# Fitting a nanobody to an ankyrin repeat protein

The site studied here, on an ankyrin repeat domain-containing protein from Crocinitomicaceae, poses two chemical problems. A lysine-rich strand offers backbone groups that need precisely aligned hydrogen-bond partners, while neighbouring helices mix greasy and polar side chains. A nanobody must accommodate both, mainly with its CDR3 loop. All structures and outcomes below are computational predictions rather than measurements.

Target sequence: MFGKKKKKKQIEGKVKLQPLDFPAKVLSVWSEAISGDEKCLQVLLKSEYRALGLFVYALYLKEDARTWLLENGYAHLMAMINGVEGNKNAIAWLDVHGFHILKNMALSADGEAAGFQWLVDNNHKDMALISKKIEHLKDEIELNNNDVHRISRD

Starting nanobody: QVQLVESGGGLVQPGGSLRLSCAASGSGGRIYDRGWYRQAPGKQRELVAHITSGGITNYADSVKGRFTISRDNAKNTVYLQMNSLKPEDTAVYYCNEDPLDPDGYVSTNFDGFGSWGQGTQVTVSS

A model of the two together, with the target as the first chain:
């Protein structure tokens, strides 16, 4: 199966989109992982919710995490990450497919107040707060990448 | 690499009609869903109409009953017939191909989240 079946998976080039049914407790752990809590991140990575842990790595531009998310049916999470990074096509894709919470979280994390307000107005205050944590993390990553000394790259 | 080219935009009076076309060219054996989107100045790009590879249509509430999306798969072209145009329909109109198929499968190569055209301007003004 392994090795000789990689060609079969690559030839298909498609994966089934996974449901995003996360209990409130898991979302709280995810929120803390986004804020930098390493224990919460490891809890996610070792659980059935590892996609949320890999989401954090994908925000840190880890290509292995981004590839895993795409190959394992989490294109919607990758669309959200791309939306956070300013990709308008990703935002449109989330909207077309009814991922309105992810769409507005990405807009909020990309500094658009309308995205934050939509989440609050539609009773998604937890997601609105998480989107601001994502914004903070994105801003830190961008600041470190724009540092003349680029210590994070060494 | 699929290239999408929109045409048929222009200036029209309120109550008038326009027909937009979106032709796709390039290699690819896959038939994706197609959509028309629009972006007015200072606004986000919004869905106008969507048609699946199998021909099932969906419309934004603001255009239902006025706009009709259709496709000609032999020409690899989608159309948007716009009737009873209003000043609020003024926007740049874009078409796209969507990597997510109706069965819930998505292409793993969607870095661009589908292909987008350059857009065609529609202006509704008296």
């Amino acid at each position: 199966m392994f090795g000789k079946k990689k060609k079969k998976k690559q030839i298909e080039g498609k994966v089934k989109l996974q449901p995003l049914d996360f209990p409130a407790k898991v979302l709280s752990v995810w929120s803390e992982a986004i804020s930098g809590d390493e224990k919460c991140l490891q809890v996610l990575l070792k659980s059935e919710y590892r996609a949320l842990g890999l989401f954090v790595y994908a925000l840190y531009l880890k290509e292995d995490a981004r590839t895993w998310l795409l190959e394992n049916g989490y294109a919607h999470l990758m669309a959200m990450i791309n939306g956070v990074e300013g990709n308008k096509n990703a935002i449109a894709w989330l909207d077309v497919h009814g991922f309105h919470i992810l769409k507005n979280m990405a807009l909020s994390a990309d500094g658009e107040a309308a995205g934050f307000q939509w989440l609050v107005d539609n009773n998604h205050k937890d997601m609105a707060l998480i989107s601001k944590k994502i914004e903070h993390l994105k801003d830190e990553i961008e600041l470190n990448n724009n540092d003349v000394h680029r210590i994070s790259r060494d | 690499q699929v290239q999408l080219v929109e045409s048929g935009g222009g200036l029209v009076q309120p109550g008038g009609s326009l027909r937009l076309s979106c032709a796709a060219s390039g290699s690819g054996g896959r038939i994706y869903d197609r959509g028309w989107y629009r972006q007015a100045p200072g606004k986000q790009r919004e869905l106008v109409a969507h048609i699946t590879s199998g021909g099932i249509t969906n419309y934004a509430d603001s255009v239902k009953g006025r706009f009709t999306i259709s496709r000609d798969n032999a020409k690899n072209t989608v159309y948007l017939q716009m009737n009873s145009l209003k000043p609020e329909d003024t926007a740049v109109y874009y078409c796209n191909e969507d990597p997510l198929d109706p069965d819930g499968y998505v292409s793993t190569n969607f870095d661009g989240f589908g292909s987008w055209g350059q857009g065609t301007q529609v202006t509704v003004s008296s």

Numbering runs sequentially along each chain, without an antibody scheme. All mutations are in the nanobody, in CDR3 unless noted. Each candidate is compared with its parent, the best design so far.

## 1. Positions 103, 107 and 110

Asp103Pro and Ser107Arg replace residues that graze the target's strand region, while Phe110Val shrinks a contact with target Leu70. The candidate ranks far worse. It has no reliable placement, and the three effects cannot be separated.

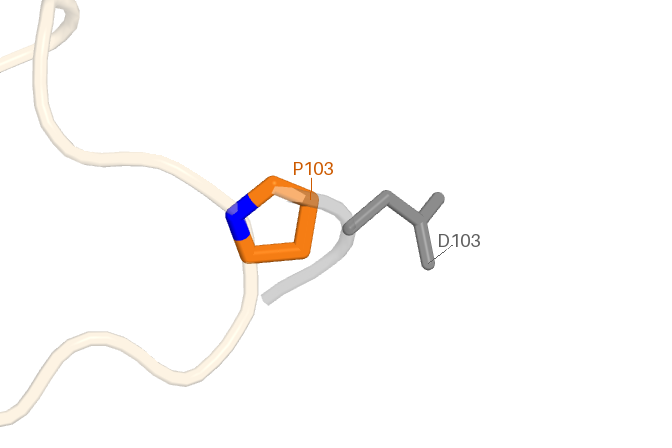
Asp103Pro on the parent's pose, with no target residue near enough to draw; close-ups show old side chains in gray, new ones in orange and target residues in blue. Dashes in these pictures mark polar contacts in a single prediction; the text follows the consensus of the predictions, so the two can differ.

## 2. Position 113

Phe113Ala removes a ring resting against target Met78, Ala79, Asn82, Ala90 and Trp93. Computed binding goes down sharply. No dependable pose emerges, probably because a methyl group leaves this largely nonpolar patch uncovered.

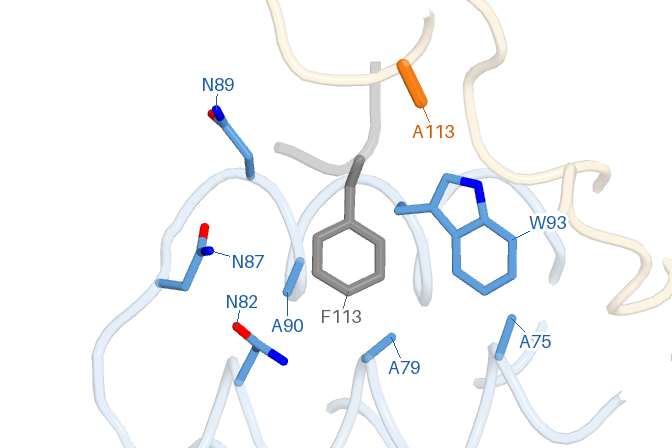
Phe113Ala on the parent's pose, near target Ala79, Asn82, Ala90 and Trp93.

## 3. Positions 98, 101 and 105

Asp98Glu lengthens a hydrogen-bond partner of target Trp93 and His97, Asp101Trp removes a salt bridge to target Lys14, and Tyr105Phe alters a ring lying along target Lys14, Val15 and Lys16. This candidate is expected to be a much weaker binder. Its placement is uncertain; disturbing several polar groups together may be responsible.

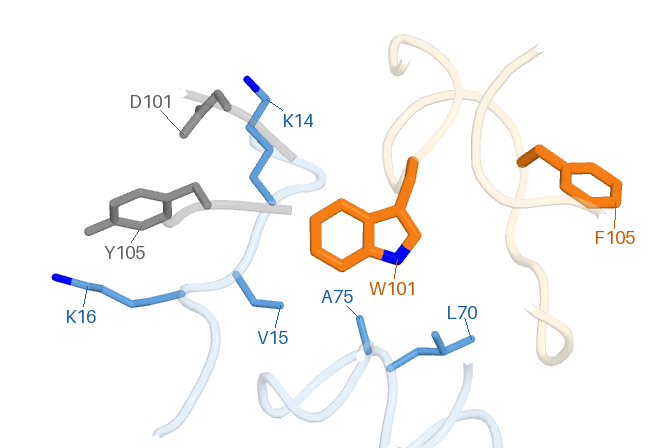
Tyr105Phe and Asp101Trp on the parent's pose, near target Lys14, Val15 and Lys16.

## 4. Positions 108 and 113

Thr108Met replaces a residue that hydrogen-bonds to target Gly13 and touches Val15 and Glu71. Phe113Ile exchanges the ring on the helical patch for a branched chain. The modelled interface improves, and this candidate becomes the parent.

Met108 keeps the backbone bond to target Gly13. Ile113 meets target Asn82 and Asn87 and bonds through its backbone to Ala90. Binder Phe110 moves from target Leu70 to Trp93, and binder Gly112 bonds to target Asn82, although binder Asp98 loses a bond to target Trp93. The loop appears to resettle, with neither mutation separately creditable.

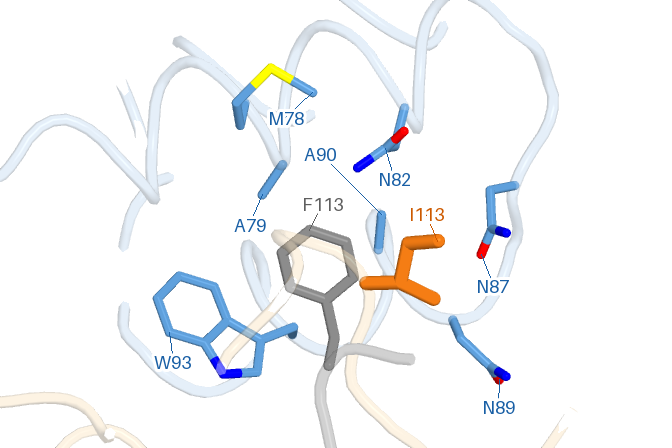
Phe113Ile beside target Asn82, Asn87, Ala90 and Trp93.

## 5. Positions 112 and 113

Gly112Ala adds a methyl group where the backbone bonds to target Asn82, and Ile113Trp enlarges the residue beside target Asn82 and Asn87. The candidate ranks worse. Its pose is unresolved, and either addition could crowd this stretch.

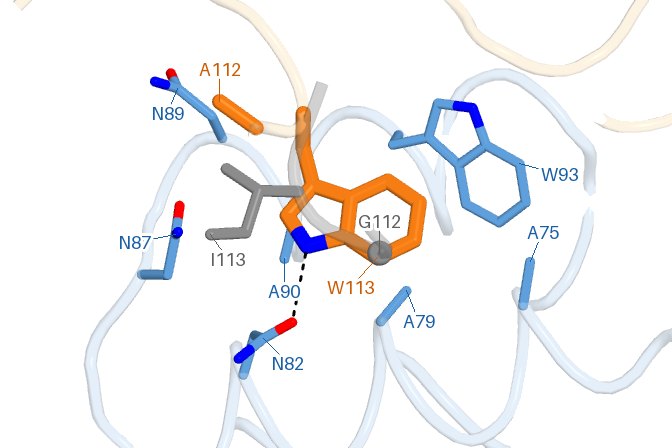
Ile113Trp and Gly112Ala near target Asn82, Asn87 and Trp93.

## 6. Positions 105, 106 and 110

Tyr105Arg replaces the ring along target Ile11 and Lys14 to Lys16. Val106Ser alters a residue backbone-paired with target Val15 and touching Leu17, while Phe110Tyr adds a hydroxyl near target Ala75 and Trp93. The modelled interface deteriorates severely. No convincing pose remains, perhaps because arginine faces lysines and serine favors strands less than valine does.

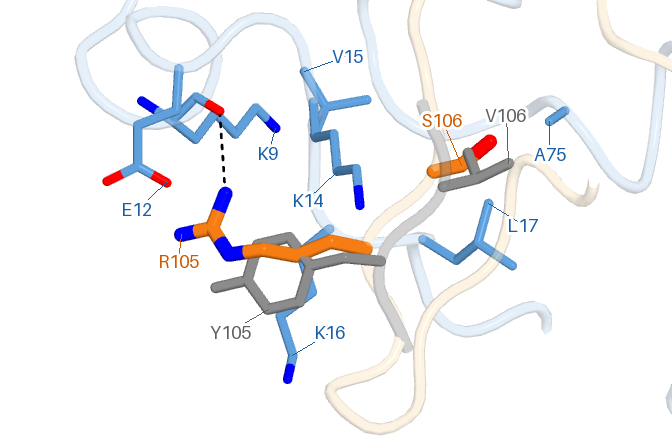
Tyr105Arg and Val106Ser beside target Lys14, Val15, Lys16 and Leu17.

## 7. Position 98

Asp98Ala removes a carboxylate from a residue whose backbone bonds to target Trp93. Computed binding goes up, and the mutation is carried forward. Ala98 only brushes Trp93, but binder framework Tyr37 gains a hydrogen bond to target His97. The acid, no longer bonded to the target in this parent, may have been costly to shield from water.

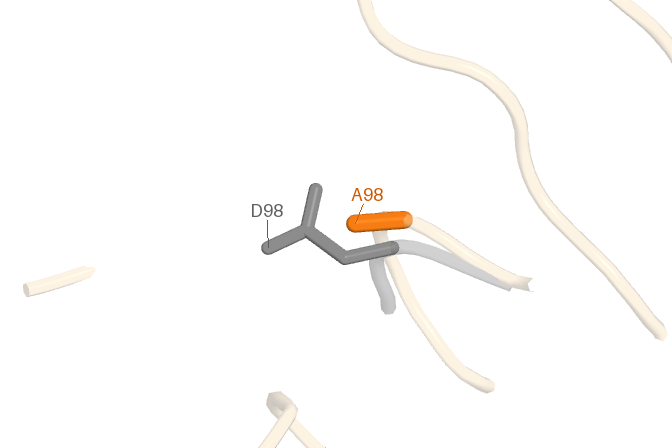
Asp98Ala, with no target residue near enough to draw.

## 8. Positions 100, 105 and 114

Leu100Gln makes polar a contact with target Leu17, His97 and Phe99. Tyr105Glu replaces the ring on the strand, and Gly114Asn alters a residue skimming target Asn89. A much weaker binder is expected. The model finds no trustworthy pose; a charge complementary to the lysines may not repay the lost nonpolar surface.

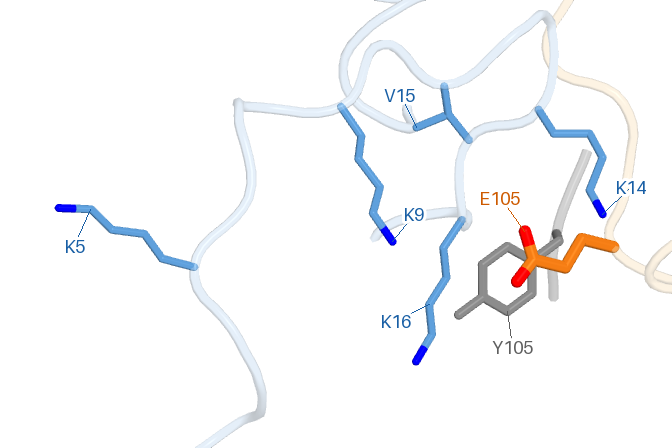
Tyr105Glu near target Lys14, Val15 and Lys16.

## 9. Position 103

Asp103Pro, now alone, changes a residue only lightly touching target Lys16. The candidate ranks far worse and cannot be placed reliably. So slight a contact does not explain this; proline may distort the loop just before it pairs with the target strand.

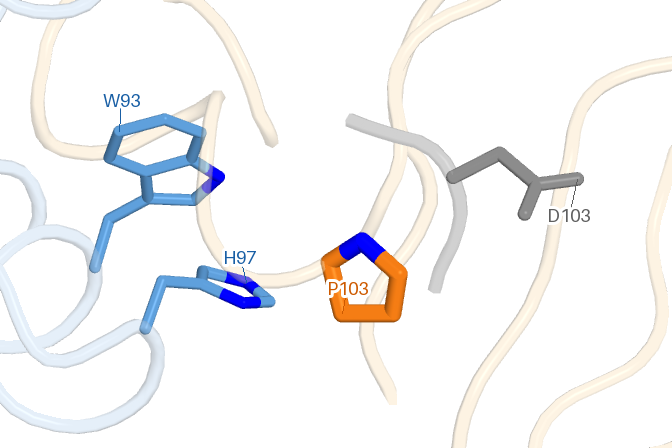
Asp103Pro on the parent's pose, with target Trp93 and His97.

## 10. Positions 100, 103 and 110

Leu100Ile reshapes the contact with target Leu17, His97 and Phe99. Asp103Glu extends the acid near target Lys16, and Phe110Leu replaces a ring against target Ala75 and Trp93. The candidate is expected to be a stronger binder and becomes the parent.

Ile100 adds target Trp93 to its neighbours, Leu110 settles on target Met78, and Glu103 remains peripheral. Binder Ala98, Met108 and Ile113 gain contact with target Trp93, Glu71 and Ala75, respectively, while links to target Asn82 and Asn87 disappear. Better nonpolar packing plausibly explains the shared gain.

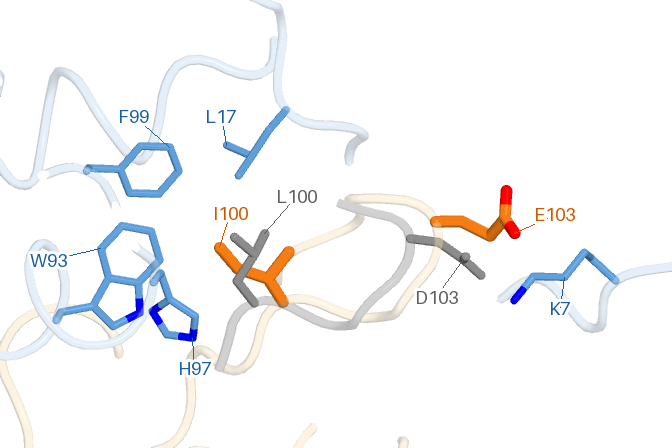
Leu100Ile and Asp103Glu, with target Leu17, Trp93, His97 and Phe99.

## 11. Positions 103 and 107

Glu103Ile removes the acid near target Lys16, and Ser107Arg enlarges a residue grazing target Gly13, Lys14 and Leu70. Computed binding goes down steeply. The pose is uncertain, possibly because both mutations make the loop more positive beside a lysine-rich segment.

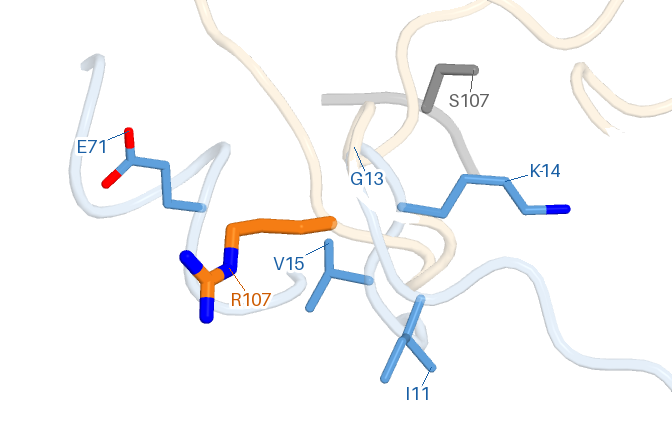
Ser107Arg on the parent's pose, near target Gly13, Lys14 and Glu71.

## 12. Positions 33 and 115

Asp33Pro, in CDR1, replaces this parent's salt-bridge partner for target Lys14. Ser115Gly trims a residue brushing target Asn89. The modelled interface deteriorates greatly. Neither new residue holds a lasting contact, although binder Leu110 gains target Leu70. The lost charge pair is a likely contributor.

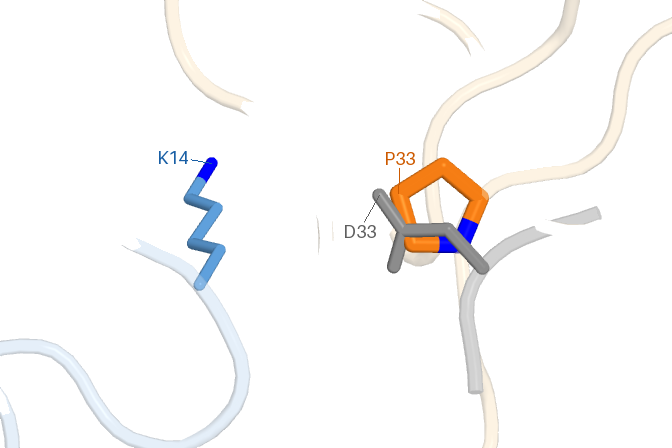
Asp33Pro beside target Lys14.

## 13. Position 109

Asn109Ile changes a residue in marginal contact with target Leu70. The candidate ranks far worse, with no dependable pose. The contacts offer no explanation, though asparagine can adopt backbone turns that isoleucine resists.

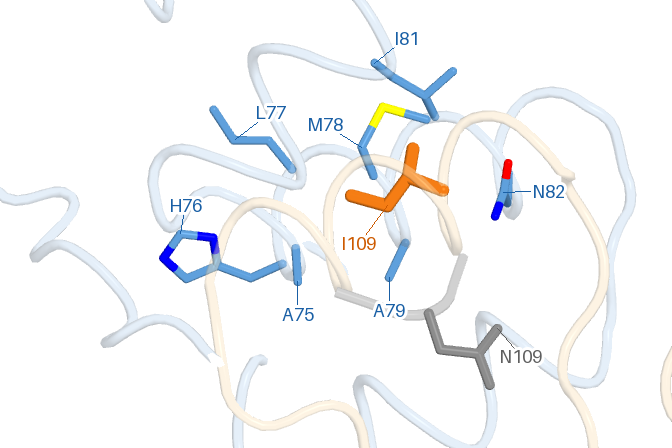
Asn109Ile on the parent's pose, near target Ala75, Met78 and Asn82.

## 14. Positions 106 and 113

Val106Leu lengthens the residue bonded to target Val15 and touching Leu17. Ile113Phe restores the original ring against target Ala75, Ala79 and Trp93. Computed binding goes down markedly, and no credible pose results. Phenylalanine fitted the starting design, so perhaps the rearranged loop no longer accommodates it, or leucine disturbs strand pairing.

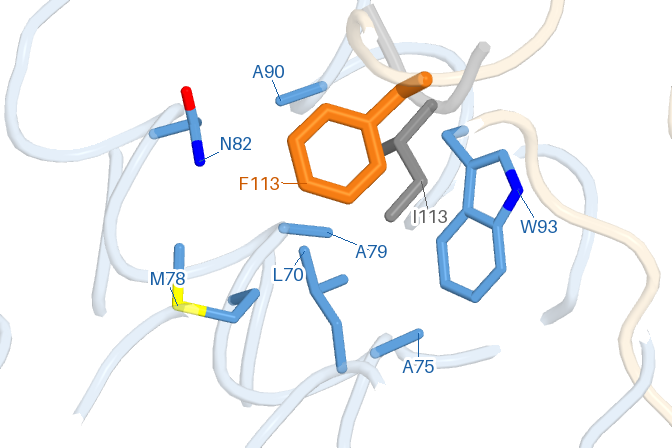
Ile113Phe among target Ala75, Met78, Ala79 and Trp93.

## 15. Position 110

Leu110Asp puts a charge in place of the side chain resting on target Met78. The candidate is expected to be a far weaker binder. Asp110 leaves Met78 and merely grazes target Leu70, consistent with a carboxylate preferring water to this greasy surface.

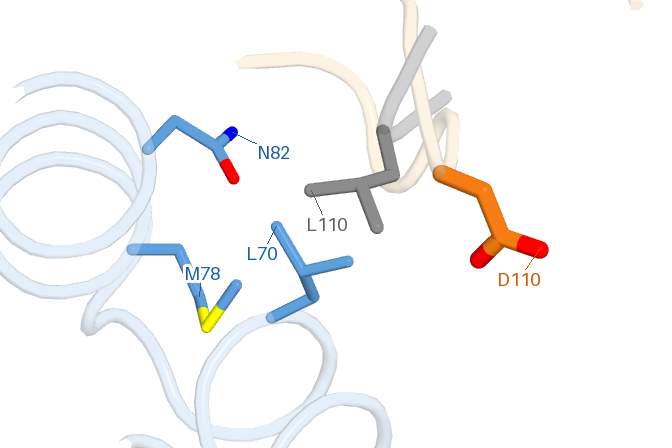
Leu110Asp near target Leu70, Met78 and Asn82.

## 16. Positions 33, 104 and 107

Asp33Thr removes the CDR1 salt bridge to target Lys14, Gly104His adds bulk where the backbone bonds to target Leu17, and Ser107Arg again enlarges the residue near target Gly13. The modelled interface deteriorates badly. With no settled pose, lost charge pairing and crowding both remain possible causes.

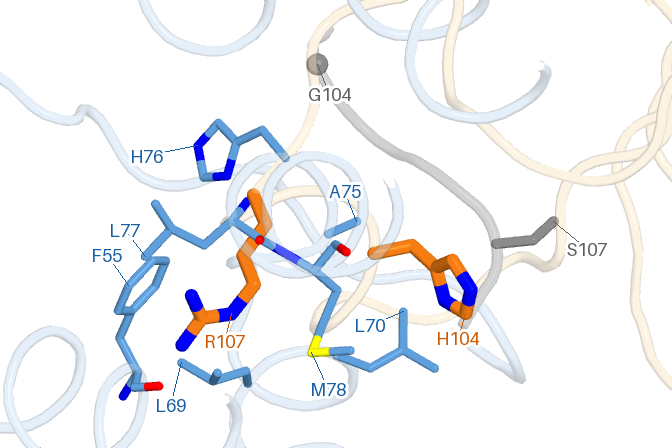
Ser107Arg and Gly104His on the parent's pose, with target Leu70, Ala75 and Met78.

## 17. Positions 53, 56 and 105

Ser53Arg and Ile56Glu alter CDR2 residues without persistent target contacts, while Tyr105Gln replaces the ring along target Lys14 to Lys16. The candidate ranks much worse and lacks a reliable placement. Losing the ring is the most direct suspect, though CDR2 could act indirectly.

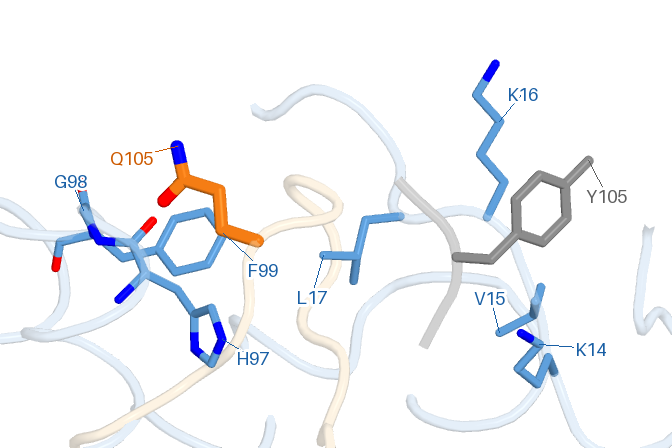
Tyr105Gln on the parent's pose, near target Lys14, Val15 and Lys16.

## 18. Positions 52 and 101

Thr52Leu, in CDR2, and Asp101Tyr enlarge residues that only skim target Lys14. Computed binding goes down substantially. No clear pose emerges; added bulk or reduced negative charge near the lysine may be responsible.

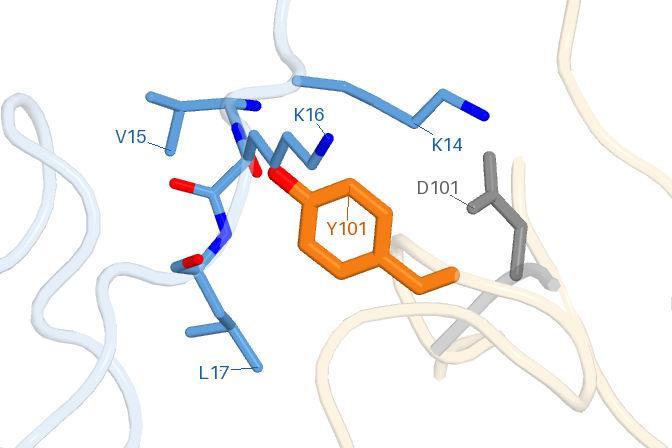
Asp101Tyr on the parent's pose, near target Lys14, Val15, Lys16 and Leu17.

## What the target asks of a binder

Candidate 10 is the best overall, carrying Asp98Ala, Leu100Ile, Asp103Glu, Thr108Met, Phe110Leu and Phe113Ile. It ranks far better than the start, and its interface is predicted with confidence.

Final nanobody: QVQLVESGGGLVQPGGSLRLSCAASGSGGRIYDRGWYRQAPGKQRELVAHITSGGITNYADSVKGRFTISRDNAKNTVYLQMNSLKPEDTAVYYCNEAPIDPEGYVSMNLDGIGSWGQGTQVTVSS

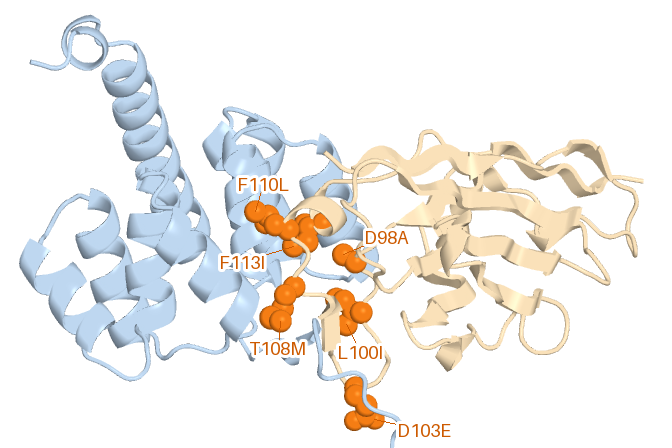
The final complex, with the target pale blue, the binder pale orange and the side chains that differ from the start as orange spheres.

Along the target's strand region, the predictions favor backbone pairing of binder Gly104, Val106 and Met108 with target Leu17, Val15 and Gly13. Binder Tyr105 lies along the strand, and the acidic Asp33 pairs with target Lys14.

On the helices, they favor a small, uncharged residue at binder position 98 and medium aliphatic chains at 100, 110 and 113, covering target Trp93, Phe99, Met78, Ala75 and Ala79. Binder framework residues Tyr37, Arg45 and Trp116 complete the interface around target Val96, with Tyr37 also bonding to target His97.

Single mutations argue against proline at binder position 103, isoleucine at 109, aspartate at 110 and alanine at 113. Replacing Tyr105, Asp33 or Asp101, or introducing Arg107, also accompanies predicted losses, but only in combinations, so these warnings are less certain.